# Mutating a minibinder against a putative quinol monooxygenase

The starting design is a helical minibinder of 65 residues, set against a putative quinol monooxygenase from Actinomyces massiliensis.

Target sequence: MITIVATFSIPEDNRERFIELAHRLAAGSRAEAGNASYRFVISREDAGVFAFIEEWADTAAVDSHNASEHFTALVPRMVELSDSAPVITQYEEV

Starting design: SEESERERLFRELFLAQVFATHQSELSKRDTREEVEEALRESAAIAKAPEYLEELVDLYMRKYGQ

The binder's first helix lies across the target, with Leu9, Phe10 and Leu13 on a hydrophobic patch formed by the target's Phe71, Val75, Pro76, Val79 and Ile88. Further along, Gln17 and Thr21 hydrogen-bond to the target's Gln90. The start of the binder's third helix meets the target's Asp63, and Lys47 forms a salt bridge with the target's Glu69.

All structures and binding outcomes here come from computer prediction, not measurement. Each design is compared with the working design, the best so far.

## A43P

Would A43P make the predicted complex more or less stable?

Much less stable. At the start of the binder's third helix, Ala43 makes a backbone hydrogen bond to the target's Asp63. Proline has no amide hydrogen to donate and merely rests against the aspartate, which probably explains the drop. The binder's Gln17 also loses its bond to the target's Ile88 backbone.

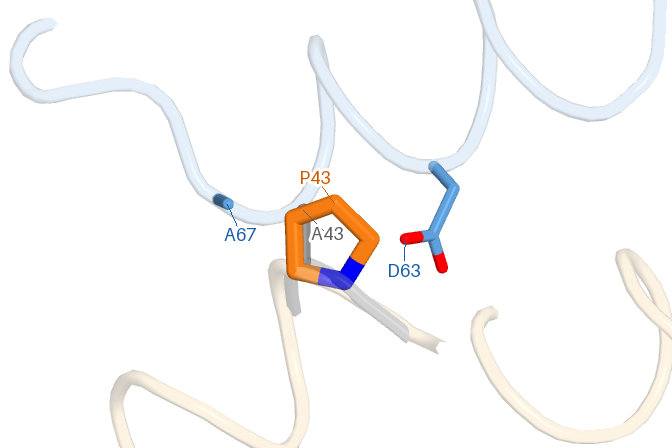
A43P near the target's Asp63 and Ala67, with the old side chain gray, the new one orange and target residues blue. Each close-up shows one of several predicted models, with close polar atoms joined by dashes; the discussion ignores those that don't recur across predictions.

## F10L

Is F10L a predicted gain, a loss or neutral for binding?

A loss. In the binder's first helix, Phe10 covers the target's Phe71, Val75 and Pro76. Leucine keeps Pro76 and touches Val79 but leaves the other two, suggesting that this patch needs the breadth of a ring.

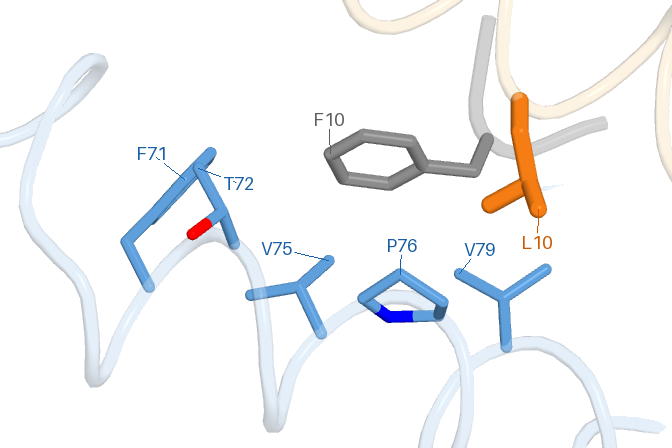
F10L with the target's Phe71, Val75, Pro76 and Val79.

## E5R

Does predicted binding survive E5R intact?

Yes, and it improves. Glu5, early in the binder's first helix, has no steady contact, whereas arginine hydrogen-bonds to the backbone of the target's Glu80 and Ser82. A long, positive hydrogen-bond donor plausibly suits this acidic area better. E5R enters the working design.

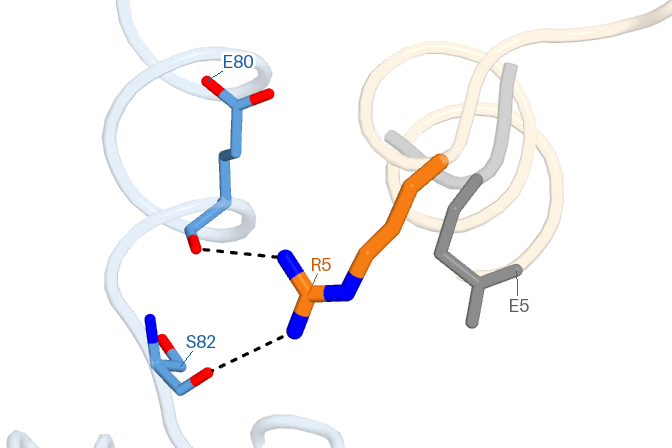
E5R with the target's Glu80 and Ser82.

## K47R

Is K47R predicted to improve on the working design?

No, it is roughly equal. In the binder's third helix, arginine repeats what lysine does, forming a salt bridge with the target's Glu69 and hydrogen bonds to Thr72 and the Ala67 backbone. Either long, positive side chain seems to serve, and Lys47 stays.

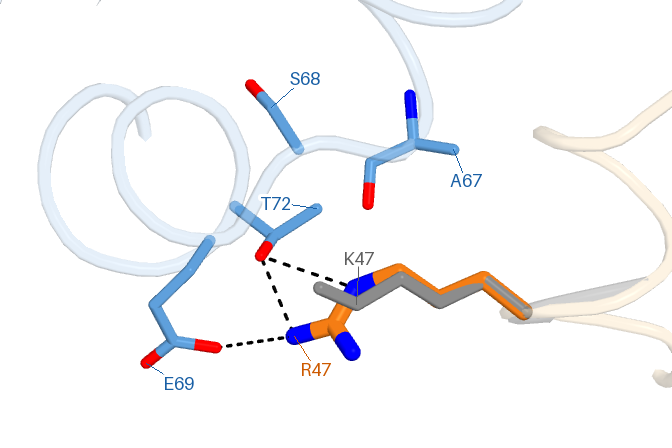
K47R with the target's Ala67, Glu69 and Thr72.

## F14Y and S42E

With F14Y and S42E, would the modelled complex be more or less stable?

Far less stable, and no reliable placement emerges. In the working design, first-helix Phe14 grazes the target's Asn66 and Phe71, and loop residue Ser42 hydrogen-bonds to the target's Asp63. Glutamate could repel that aspartate, or tyrosine's hydroxyl could fit poorly, but the effects cannot be separated.

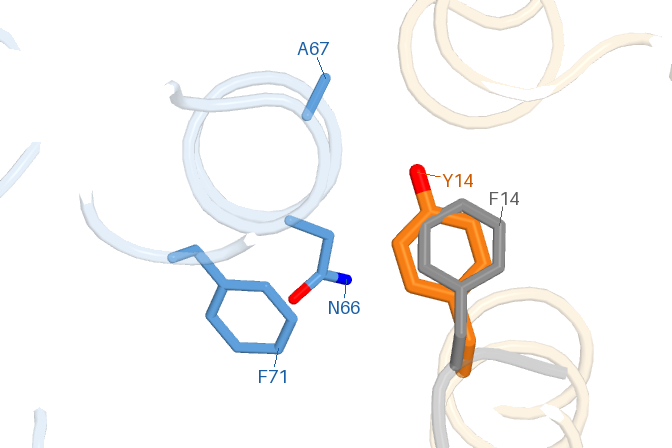
F14Y with the target's Asn66, Ala67 and Phe71.

## F10I, Q17M, A20N and K47I

Do F10I, Q17M, A20N and K47I add up to a predicted gain, a loss or no change?

A large loss, leaving the binder's position uncertain. Together they remove the binder's Phe10 ring, the Gln17 amide that bonds to the target's Asn66 and Gln90, and the Lys47 charge, while enlarging Ala20 beside Gln90. Any of these could contribute.

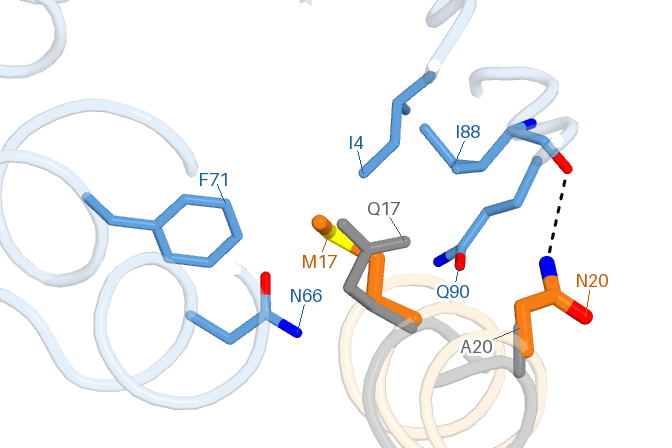
Q17M and A20N with the target's Asn66, Ile88 and Gln90.

## R6A and A48L

Is binding expected to hold up under R6A and A48L?

Yes, and it gets better. Alanine at binder position 6 gives up arginine's salt bridge to the target's Glu80 and its contact with Pro76, though it still touches Glu80. In the loop after the third helix, Leu48 reaches the target's Thr72, where alanine had no steady contact. The binder's Gln17 also bonds to the target's Ile88 backbone. The salt bridge appears dispensable, but neither mutation can take sole credit. Both are kept.

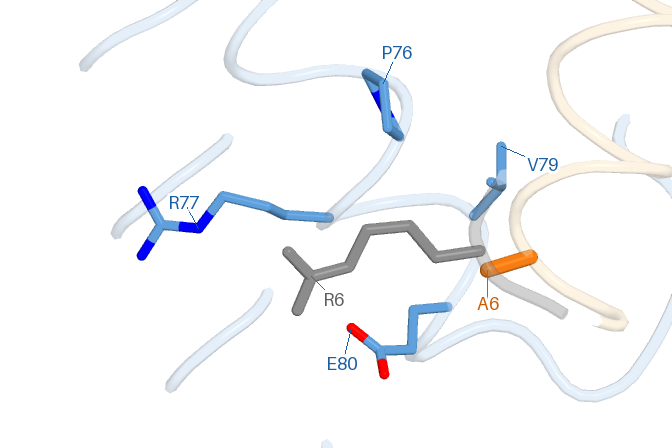
R6A with the target's Pro76, Val79 and Glu80.

## L13Y, A20K, T21N and K47S

Would L13Y, A20K, T21N and K47S be a predicted step forward?

No, a step backward. The binder's Tyr13 extends leucine's contacts to the target's Phe8 and Phe71, and Lys20 adds a bond to the target's Ile88 backbone. However, Asn21 trades threonine's bond with the target's Gln90 for one with the Thr59 backbone, Ser47 cannot pair with Glu69, and the binder's Gln17 loses hydrogen bonds. The new contacts apparently fail to repay those losses.

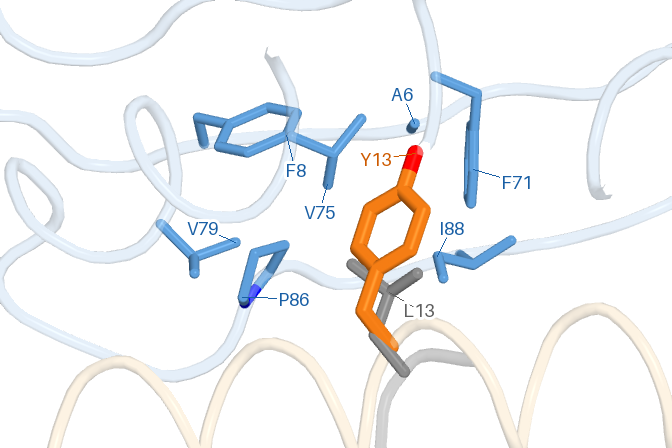
L13Y with the target's Phe8, Phe71, Val75, Pro86 and Ile88.

## A20S and K47F

Would A20S and K47F raise or lower the complex's computed stability?

They lower it sharply. The binder's Ser20 touches the target's Gln90 as alanine does. Phe47 still lies against the target's Ala67 and Thr72 but cannot form the salt bridge with Glu69. Losing the charge is a plausible cause, although serine may share the blame.

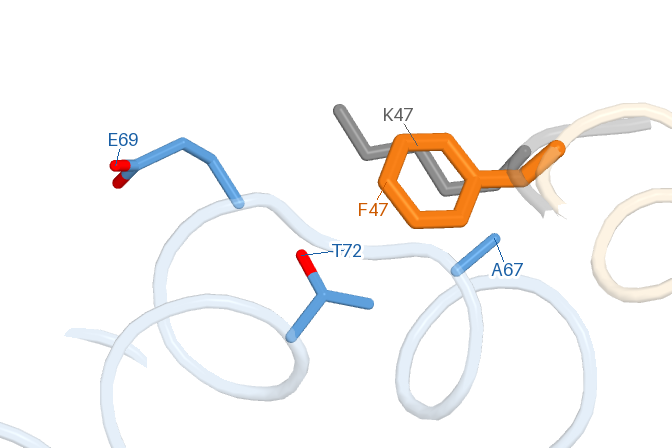
K47F with the target's Ala67, Glu69 and Thr72.

## A43N and A44L

Should A43N with A44L be called a predicted gain, a loss or neutral?

A heavy loss. Both binder alanines bond through their backbone to the target's Asp63. Asn43 keeps its bond and also reaches the target's Ala60, but Leu44 loses its bond, as does neighbouring Ser42. Larger side chains may stop the helix end from seating closely on the aspartate.

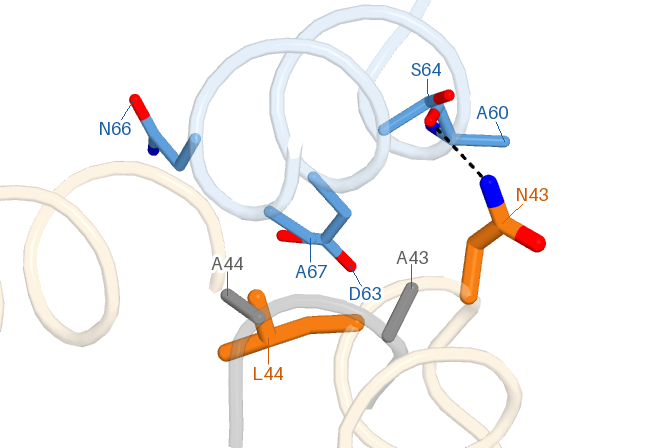
A43N and A44L with the target's Ala60, Asp63, Asn66 and Ala67.

## S4T and E50Q

Does modelled binding come through S4T and E50Q intact?

Yes, essentially unchanged. Binder positions 4, in the opening loop, and 50, in the fourth helix, have no steady target contact before or after these mild mutations. Neither is kept.

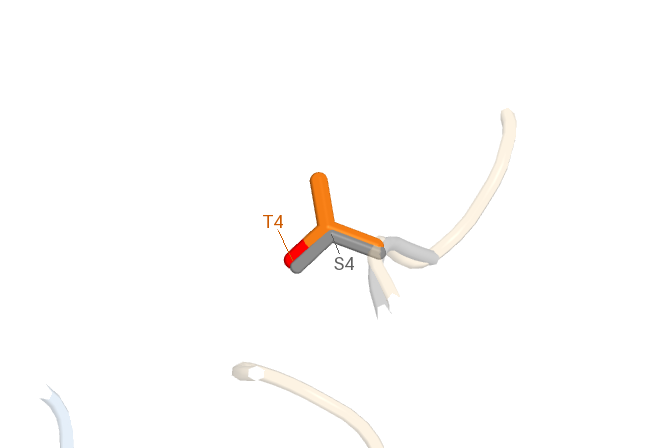
S4T, with no target residue close enough to draw.

## H22F and K47R

Are H22F and K47R expected to beat the working design?

No, they are about level with it. In the binder's first helix, Phe22 stays against the target's Asp63 but lacks histidine's hydrogen bond. Arg47 keeps the salt bridge to the target's Glu69 and adds a hydrogen bond to Thr72. The changes may offset each other or matter little, and the working design stands.

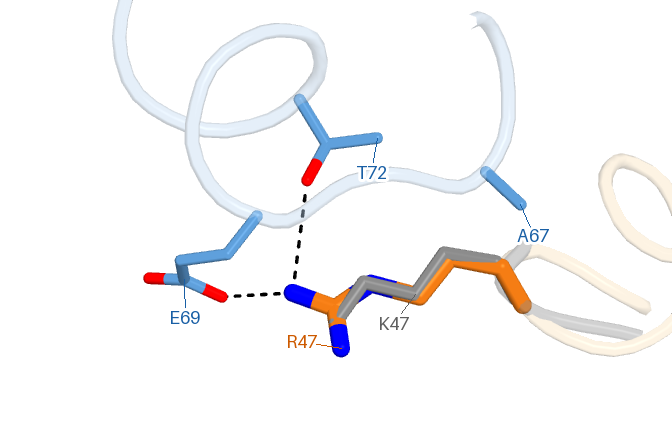
K47R with the target's Ala67, Glu69 and Thr72.

## F19L and S24E

If F19L and S24E went into the binder, would the predicted complex be more or less stable?

More stable. Neither first-helix position has steady target contact before or after, and the only new contact is the binder's Ala43 against the target's Asp63. That does little to explain the gain, which may arise within the binder's own fold. Both mutations are carried forward.

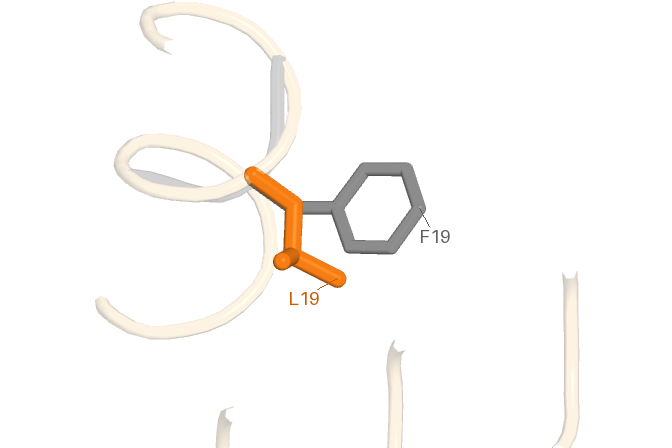
F19L, with no target residue close enough to draw.

## L15I, H22F, K47R and L55A

Gain, loss or neutral: what is predicted for L15I, H22F, K47R and L55A?

A gain. The binder's Phe22 again lacks histidine's bond to the target's Asp63. Arg47 now hydrogen-bonds to the target's Thr72 and Ala67 backbone in place of the Glu69 salt bridge. Positions 15 and 55, in the first and fourth helices, stay off the interface. Since H22F with K47R was neutral earlier, L15I or L55A may help indirectly, but the contacts do not settle it. All four join the working design.

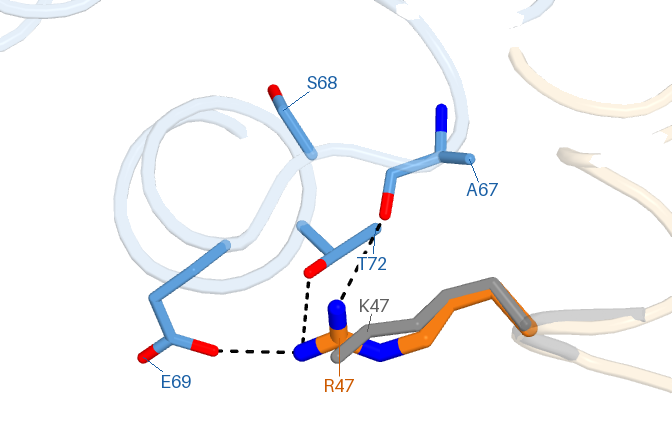
K47R with the target's Ala67, Ser68, Glu69 and Thr72.

## F10Q and L48F

Does computed binding withstand F10Q and L48F?

No, it weakens greatly. The binder's Gln10 touches only the target's Pro76, abandoning Phe71 and Val75. Phe48 settles against the target's Thr72, which Leu48 by now only brushes. A polar amide on the hydrophobic patch is the likelier cause, in keeping with F10L.

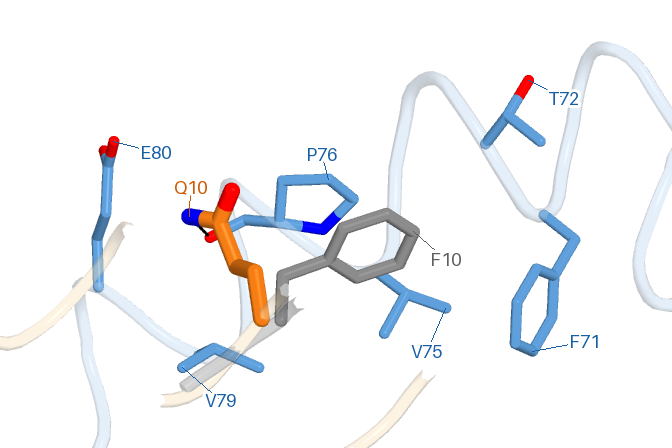
F10Q with the target's Phe71, Val75 and Pro76.

## F10R and A43P

Do F10R and A43P give a predicted improvement?

No, a large step backward, with no dependable bound arrangement. Arginine replaces the binder's ring on the target's hydrophobic patch with a charge, and proline removes a backbone donor to the target's Asp63. Both probably hurt, given the earlier designs at these positions.

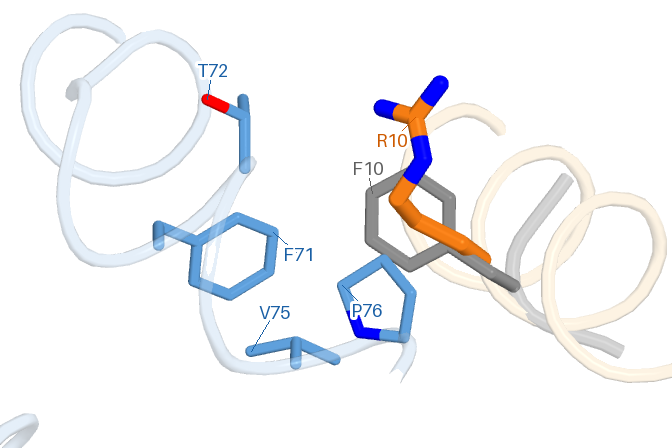
F10R with the target's Phe71, Val75 and Pro76.

## A6L

Would A6L leave the modelled complex more or less stable?

Less stable. The binder's Leu6 adds the target's Pro76 and Val79 to alanine's contact with Glu80. But the binder's Arg5 loses its bond to the target's Ser82 backbone, and Leu13 leaves Val75. The added bulk may nudge the first helix out of place, so Ala6 stays.

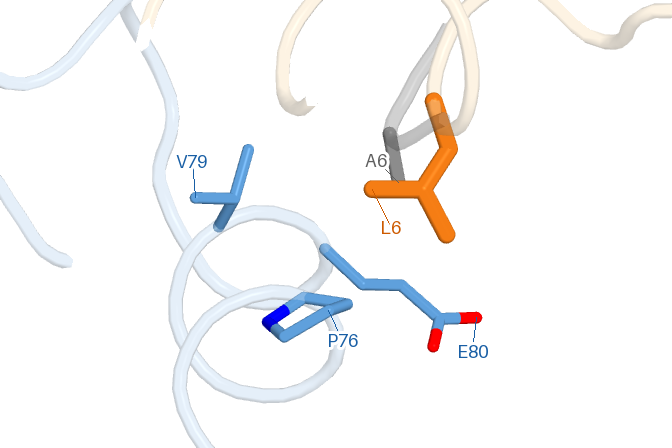
A6L with the target's Pro76, Val79 and Glu80.

## What the target wants from a binder

The best design carries E5R, R6A, L15I, F19L, H22F, S24E, K47R, A48L and L55A. It is predicted to bind far better than the start, with a confidently modelled interface.

Final design: SEESRAERLFRELFIAQVLATFQEELSKRDTREEVEEALRESAAIARLPEYLEEAVDLYMRKYGQ

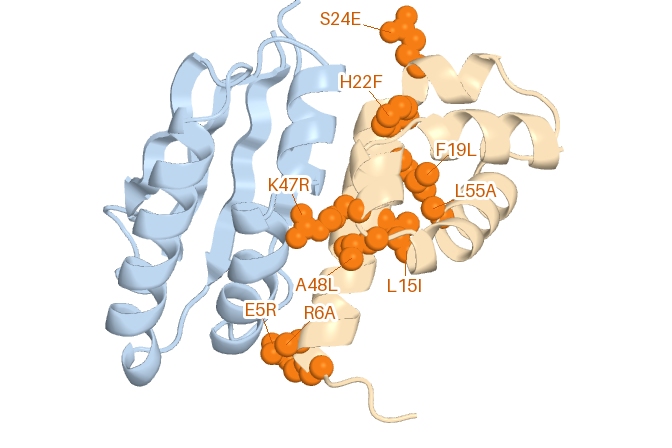
The final complex, with the target pale blue, the binder pale orange and side chains that differ from the start as orange spheres.

The predictions favor phenylalanine at binder position 10 over the target's Phe71, Val75 and Pro76, flanked by hydrophobic Leu9, Leu13 and Phe14. They favor arginine at 5, reaching the target's Ser82 backbone, and alanine over leucine at 6. The binder's Gln17 and Thr21 supply hydrogen bonds along the target's strand at Ile88 and Gln90, with a small Ala20 alongside, though these positions are only changed in groups.

Around the target's Asp63, the predictions favor the binder's Ser42, Ala43 and Ala44, small residues with hydrogen-bond donors free. Position 47 does best with lysine or arginine near the target's Ala67, Glu69 and Thr72.

They disfavor replacing Phe10, putting proline at 43, and combinations that crowd positions 42 to 44 or remove the charge at 47. Extra contacts are no guarantee of a predicted gain when existing hydrogen bonds are lost.